User: The target is endoribonuclease YbeY from Wolbachia pipientis subsp. Culex pipiens.

Target sequence: MLEVSILDKRWHSITKDPQSFVLNIINASLKELKIDHYKPNISIALADDNLLHQLNLKFREIDKPTNVLSFPCEQLSSECDLGDIAIAVDTIERESHEYCISILTHTAHMLVHGLLHLLGYDHQKEDEEIIMKSLESKILALLEFEKEKYGR

Starting minibinder: SKEEKKKELIKLAKEYEKALKKLGVKDPKPEEILEALESPDSDVDLFRILMSGKRRFKRYREENPQLKDPNNPKAREANEILDKILELIEALMQ

Predicted structure:
Amino acid sequence: MLEVSILDKRWHSITKDPQSFVLNIINASLKELKIDHYKPNISIALADDNLLHQLNLKFREIDKPTNVLSFPCEQLSSECDLGDIAIAVDTIERESHEYCISILTHTAHMLVHGLLHLLGYDHQKEDEEIIMKSLESKILALLEFEKEKYGR
Amino acid sequence: SKEEKKKELIKLAKEYEKALKKLGVKDPKPEEILEALESPDSDVDLFRILMSGKRRFKRYREENPQLKDPNNPKAREANEILDKILELIEALMQ
Repeated sequence: MLEVSILDKRWHSITKDPQSFVLNIINASLKELKIDHYKPNISIALADDNLLHQLNLKFREIDKPTNVLSFPCEQLSSECDLGDIAIAVDTIERESHEYCISILTHTAHMLVHGLLHLLGYDHQKEDEEIIMKSLESKILALLEFEKEKYGR
Repeated sequence: SKEEKKKELIKLAKEYEKALKKLGVKDPKPEEILEALESPDSDVDLFRILMSGKRRFKRYREENPQLKDPNNPKAREANEILDKILELIEALMQ
């Protein structure tokens, strides 16, 4: 069960149907990872810098906003309960401008990144980082997103 | 107020549990969310409980065939309470 909460109206300025956009990205990612048949239970909050600032301060002790945060389920009451993702429209907009990539591509990348963290992928070690980045790139390519860093 | 909405949510979750018992659902699962709602550590902890609760309440409806019977007035009562719960969770998350 995928649950999307739109907590900032600016998400509707990024795309007409933010819920369908998020569901398409997450469902395609689950299918590529071959775990869609488990129908994992995930919550996604389409929020803003204010919420992600509070979350980042409380749970990571970092007193600033961030683009995406993932909260794996602390109790596995069901093997299909993965947890929560929160993403900030403000930071996504700033980073899209800074990196010269489309806001939809950057949003999709951060959603895939957040999902991989829910699944236990990490990038603390070099080999883990290579694996995670490879999966992100593969999923984005299958969704026909590409890096806009080359001036697309 | 946020505190008034939180108290109403706790009340609705208890009513939902009772409605599920009337419907014949044994060991209703909303109790985990109710326990978490009664003792959050902070407003940010409450937000995380509400996110988890919203997805779990929706999944619970999907997984329980007793709630899907359109001809059972007890199923309709339970679903009306659940709809109020989901609406209130949305308001609290804003």

All structures and changes in binding here are predictions, not measurements.

How does the binder mutant S42→V + K54→L fare?

Reply: It is inferior to the starting design by the score. Binder K54, on helix 3, originally forms a salt bridge with target E3 and a hydrogen bond to target S5, while loop residue S42 only grazes target K58. The mutant has no reliable pose. Leucine cannot replace those polar contacts, a plausible cause, though the two mutations are not separated.

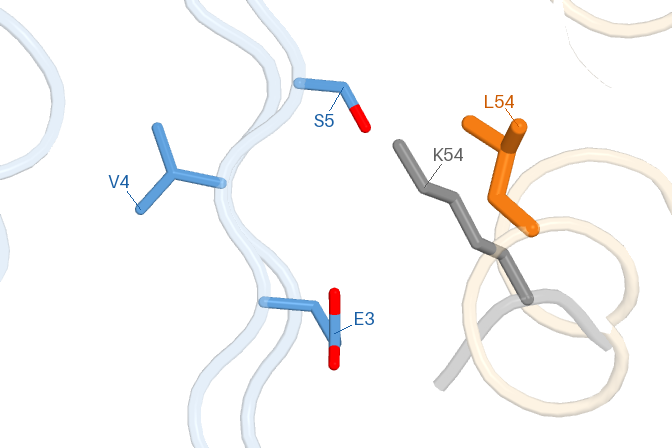
K54→L beside target E3, V4 and S5, with the old side chain gray, the new one orange and target residues blue. Here and below, any dashes link polar atoms that lie close in one sampled model; the description keeps to bonds found in a majority of the models.

User: What about V44→K + K54→L?

Reply: The calculation strongly disfavors it. Binder V44, on helix 3, rests against target Q54, L55, K58 and F59. Lysine would bring a positive charge to this partly hydrophobic patch, next to a target lysine, which may compound the loss of binder K54. The mutant's placement is too uncertain to confirm that.

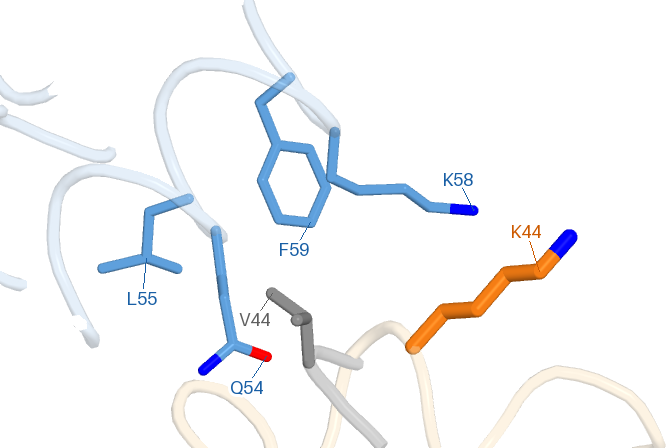
V44→K overlaid on the earlier pose, with target Q54, L55, K58 and F59.

User: And S42→Q + Q94→S?

Reply: This mutant is inferior by the score. Binder S42 brushes target K58, and the terminal Q94 brushes target I6 and L7, but neither replacement keeps a steady contact. Nearby packing also changes: binder V44 loses target Q54 and L55, while binder F47 trades target L7 for A45 and L55.

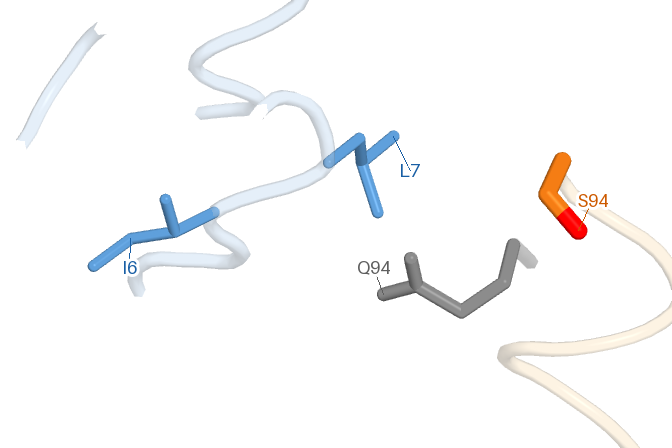
Q94→S with target I6 and L7.

User: What does R55→Y do?

Reply: It is far inferior by the score. From helix 3, binder R55 forms salt bridges with target D81 and D84, hydrogen-bonds to S43, and lies against N41, I42, S43 and G83. With tyrosine, no dependable pose emerges. This acidic site appears to need the charge and flexible reach of arginine, which a neutral ring lacks.

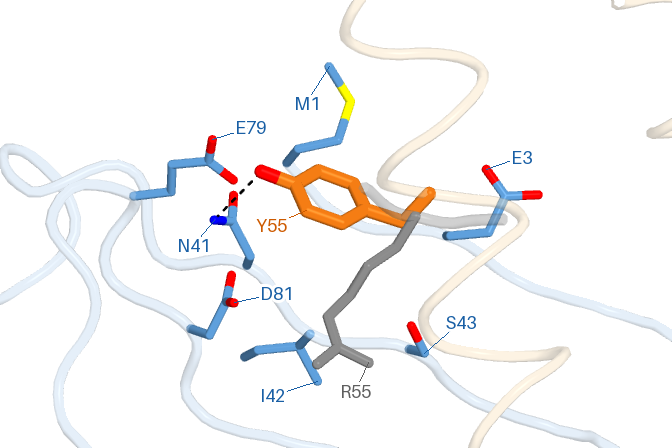
R55→Y with target residues including N41, I42, S43 and D81.

User: How does S42→Q do alone?

Reply: The calculation disfavors it. Glutamine makes no lasting target contact. Binder D43 gains a backbone hydrogen bond to target K58 and binder F47 gains packing, but binder D45 loses its salt bridge to that lysine, and V44 again leaves target Q54 and L55. This suggests that S42→Q is enough to unsettle the neighboring helix contacts.

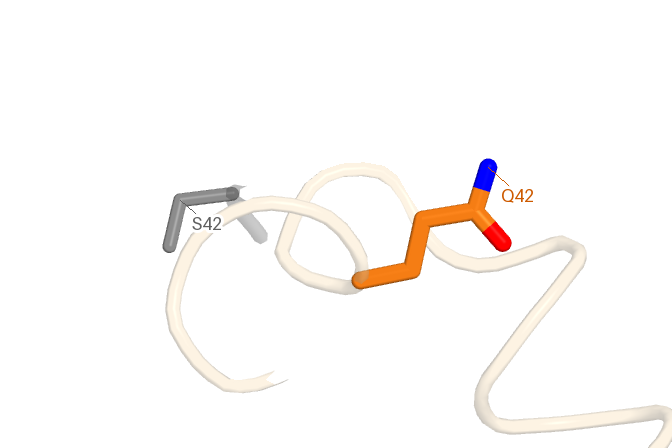
S42→Q with the old binder overlaid on the new pose and no target residue close enough to draw.

User: Where does F47→T + R55→Q stand?

Reply: By the score, it is far inferior to the starting design, which remains the current lead. Binder F47, on helix 3, sets its ring against the hydrophobic target residues L7 and L51, which a small, polar threonine would cover poorly. Glutamine at binder position 55 can still hydrogen-bond, but it lacks the charge for arginine's salt bridges with target D81 and D84. The prediction cannot settle on a pose, and either loss or both may be responsible.

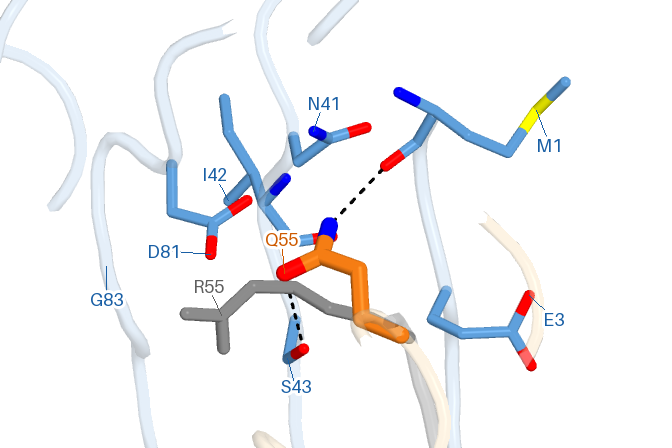
R55→Q with target residues including N41, I42, S43, D81 and G83.

User: What happens with S42→D + M51→W?

Reply: It is superior by the score and becomes the current lead. Binder D42 forms a salt bridge with target K58, as does binder D41, while D45 loses its own. On helix 3, M51 lay against target S43, I44, A45 and D84. Tryptophan gives up I44 but extends to F71, I85 and A86. Binder R48 also gains a salt bridge with target D84. Both charge pairing and a broad ring over a largely hydrophobic surface could help, and neither can be credited alone.

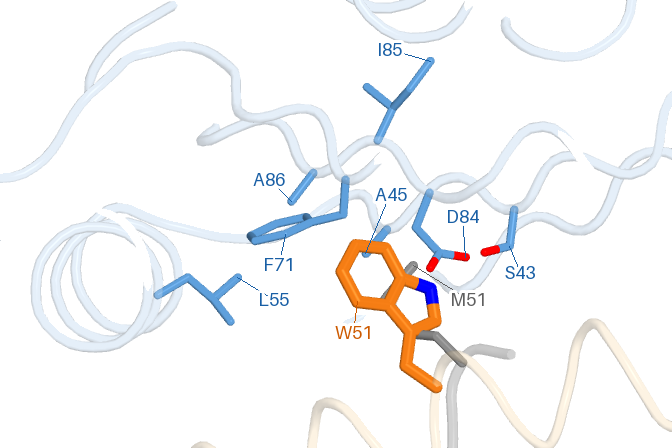
M51→W with target S43, A45, F71, D84, I85 and A86.

User: What about R59→G on that background?

Reply: The calculation favors it, so it is carried forward. Binder R59, on helix 3, touched target N41, E79 and C80 and hydrogen-bonded to the E79 backbone. Glycine only skims target M1 and N41. The contacts do not explain the gain, particularly as glycine usually destabilizes helices.

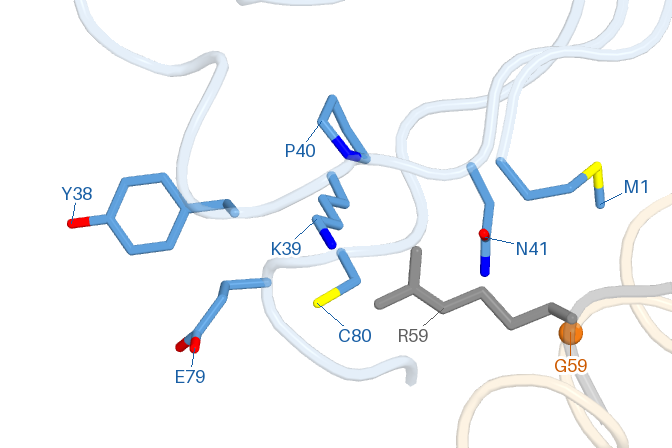
R59→G with target residues including M1, N41, E79 and C80.

User: And P70→K?

Reply: It is about level with the current lead by the score and is not kept. Neither proline nor lysine at this binder loop position has a steady contact with the target.

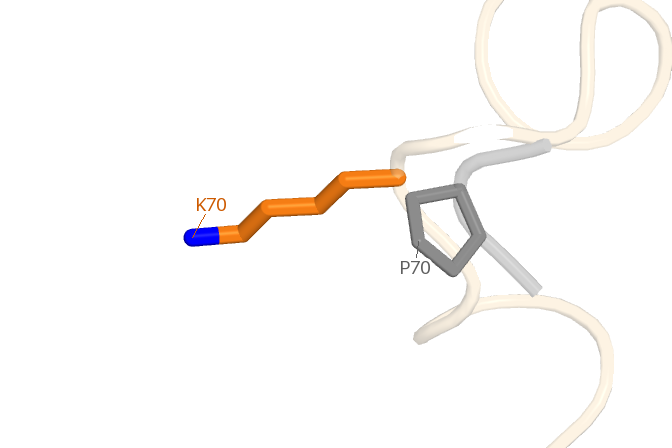
P70→K, with no target residue near enough to show.

User: How does D45→S + W51→G + K54→H compare?

Reply: It is strongly disfavored by the calculation. Binder G51 loses the ring's packing against target A45, F71, I85 and A86. H54 hydrogen-bonds to target E3 where lysine made a salt bridge, and S45 drops already faint contacts. The pose shifts, and binder D41 and D42 lose their salt bridges to target K58. Removing the tryptophan probably matters, but its share is not isolated.

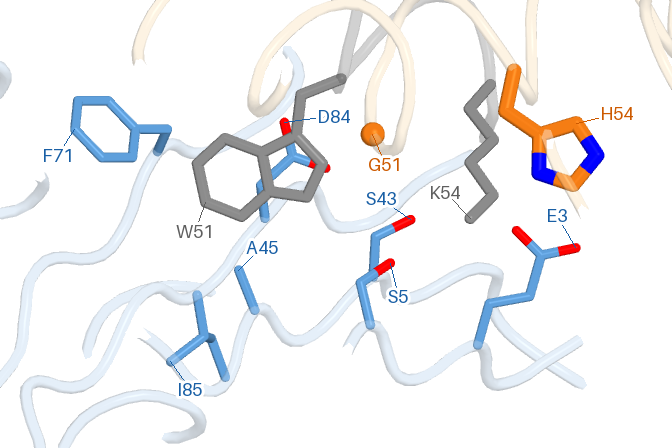
W51→G and K54→H with target E3, S5, S43, A45, F71, D84 and I85.

User: What comes of D45→L + R48→A?

Reply: By the score, it is far inferior. Binder R48, on helix 3, lies along target F59 and F71 and pairs with D84, whereas alanine retains only F59. Binder position 45 stays in marginal contact, and D41 loses its salt bridge to target K58. The likelier cost is the arginine, which offers both packing and charge, although D45→L may contribute.

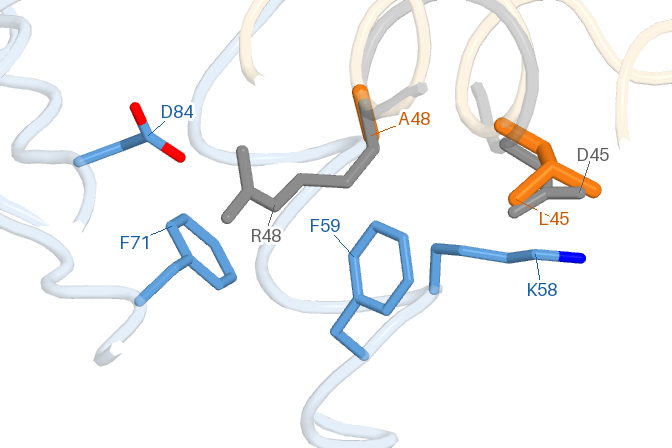
R48→A and D45→L with target K58, F59, F71 and D84.

User: And V44→I + S52→R?

Reply: The calculation disfavors this pair. Binder I44 touches the same target Q54, L55 and K58 as valine. On the same helix, R52 turns a glancing contact with target D84 into a salt bridge, but binder R48 stops packing against D84, and the hydrogen bond to target S43 passes from binder W51 to R55. Another arginine may crowd this site, or isoleucine may fit less well.

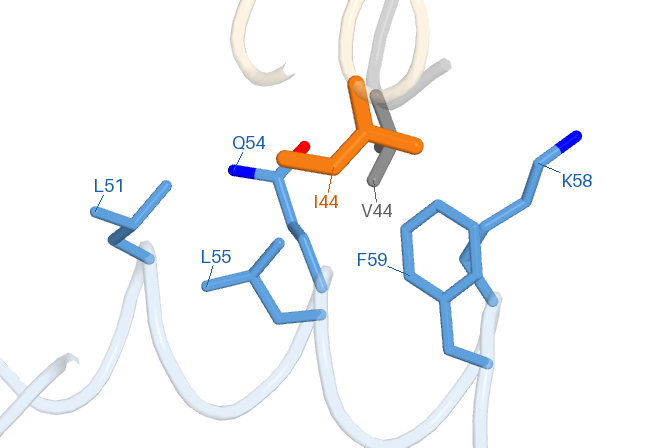
V44→I with target L51, Q54, L55, K58 and F59.

User: What is the result for L34→R + F57→M + E90→Q?

Reply: This mutant is superior by the score, and all three mutations join the current lead. The positions lie on binder helices 2, 3 and 4, respectively, and none of the new residues steadily touches the target. E90 sat near target E3, so neutral glutamine may relieve repulsion. Binder R56 gains a salt bridge with target D81 and R55 a backbone hydrogen bond to target N41, while K54 loses its hydrogen bond to target S5. No single mutation can be assigned the gain.

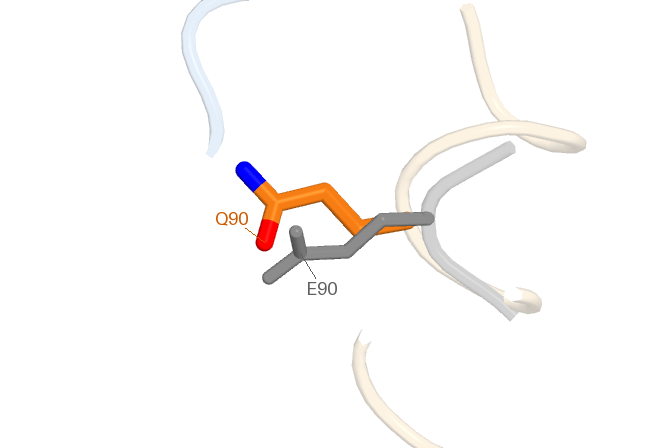
E90→Q, with no target residue within drawing range.

User: What does S39→N change?

Reply: The calculation has no real preference, so the current lead stands. This binder loop position makes no persistent target contact with either side chain.

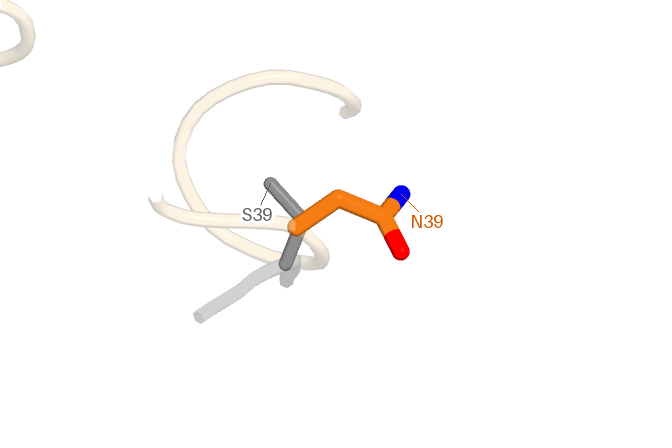
S39→N, with no target residue close enough to appear.

User: How about D42→A + V44→T?

Reply: It is heavily disfavored by the calculation. Alanine cannot keep binder D42's salt bridge with target K58, and threonine puts a hydroxyl where V44 meets target Q54, L55 and K58. The mutant cannot be placed with confidence, which suggests that this patch depends on the charge pair, the nonpolar packing or both.

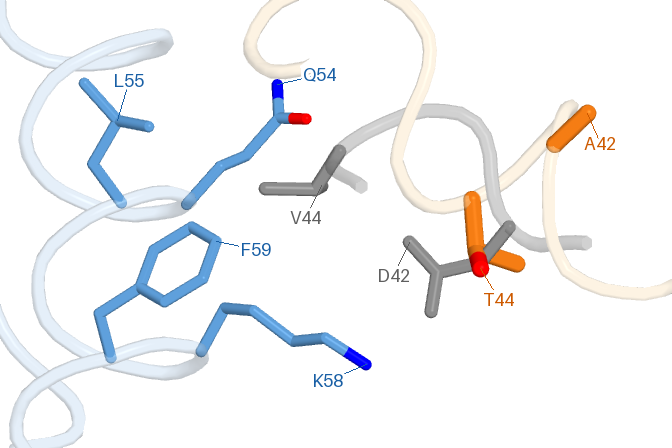
V44→T and D42→A overlaid on the earlier pose, with target Q54, L55, K58 and F59.

User: And K21→E + K29→N?

Reply: The score is essentially unchanged, and the mutations are not adopted. These positions on binder helices 1 and 2 have no steady target contact before or after. The salt bridge from binder R56 to target D81 disappears, hinting that it is dispensable.

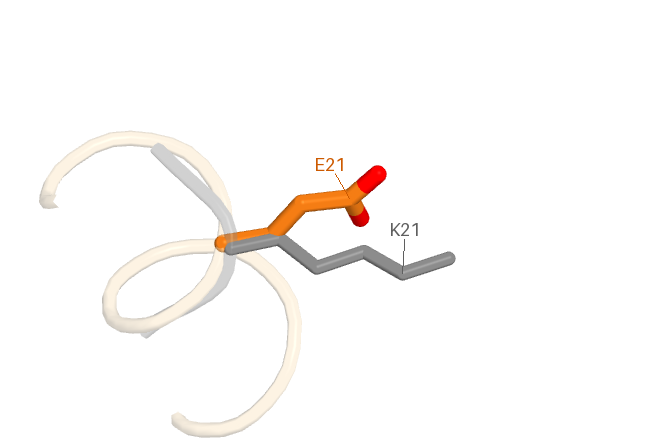
K21→E, with no target residue near enough to draw.

User: How does F47→I + S52→N + R55→I fare?

Reply: It ranks far inferior by the score. The binder adopts a different pose. Its I55 lies against target L55, F59, F71 and D84, without arginine's salt bridges. Binder I47, also on helix 3, keeps target L7 but loses L51, which binder N52 now touches while hydrogen-bonding to target Q54. These new contacts apparently do not make up for the original network.

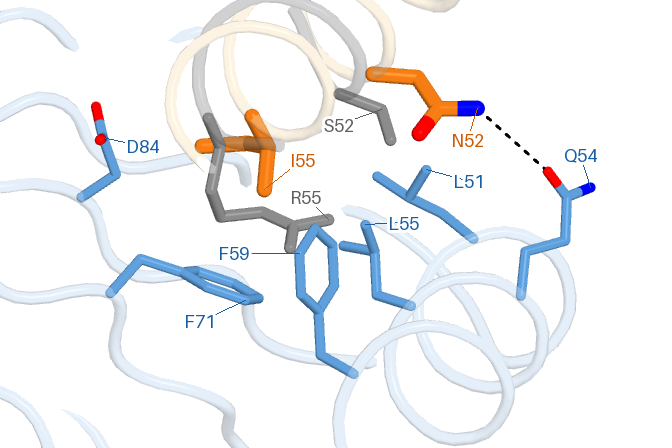
R55→I and S52→N with the old binder overlaid on the new pose, beside target L51, Q54, L55, F59, F71 and D84.

User: What about S39→N + W51→G?

Reply: The calculation disfavors it by a wide margin. Glycine removes the binder ring that hydrogen-bonds to target S43 and covers A45, F71, D84, I85 and A86, and no trustworthy pose remains. Since S39→N alone is neutral, losing the tryptophan is the probable cause, perhaps along with a less stable helix.

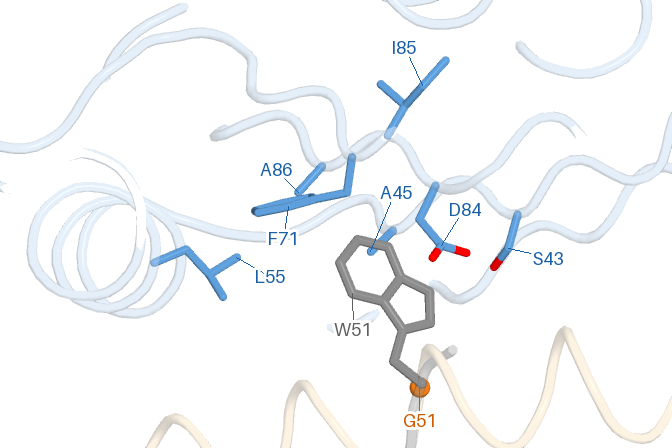
W51→G overlaid on the earlier pose, with target S43, A45, F71, D84, I85 and A86.

User: Which design is best overall, and what does this target want from a binder?

Reply: The best carries L34→R + S42→D + M51→W + F57→M + R59→G + E90→Q. It is far superior to the start by the score, with a confidently predicted interface.

Final sequence: SKEEKKKELIKLAKEYEKALKKLGVKDPKPEEIREALESPDDDVDLFRILWSGKRRMKGYREENPQLKDPNNPKAREANEILDKILELIQALMQ

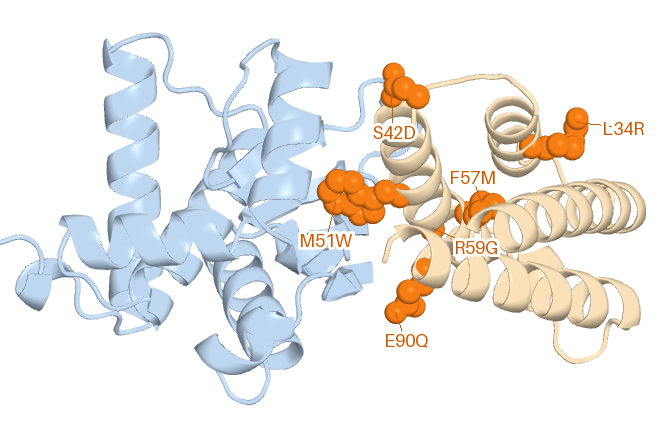
The final complex, with the target pale blue, the binder pale orange and side chains that differ from the start as orange spheres.

The predictions favor an interface carried by binder helix 3. At its center, they prefer tryptophan at 51, covering target A45, F71, I85 and A86. Long, positive side chains flank it: arginine at 55 for target D81 and D84, and arginine at 48 for target D84, F59 and F71. The evidence is most direct for binder positions 51 and 55, while that for the other main contacts comes mostly from combined mutations.

At one end, the favored binder has aspartate at 42 facing target K58, a small hydrophobic valine at 44 against target Q54 and L55, and phenylalanine at 47 on target L7 and L51. At the other, binder lysines 54 and 58 pair with target E3, position 90 is neutral, and glycine is preferred to arginine at 59.

The calculation disfavors mutants that strip the ring from binder position 51, replace R48, K54 or R55, make position 44 polar or charged, or put glutamine at 42. An added contact is no guarantee of better predicted binding, as the mutant with an extra salt bridge to target D84 shows.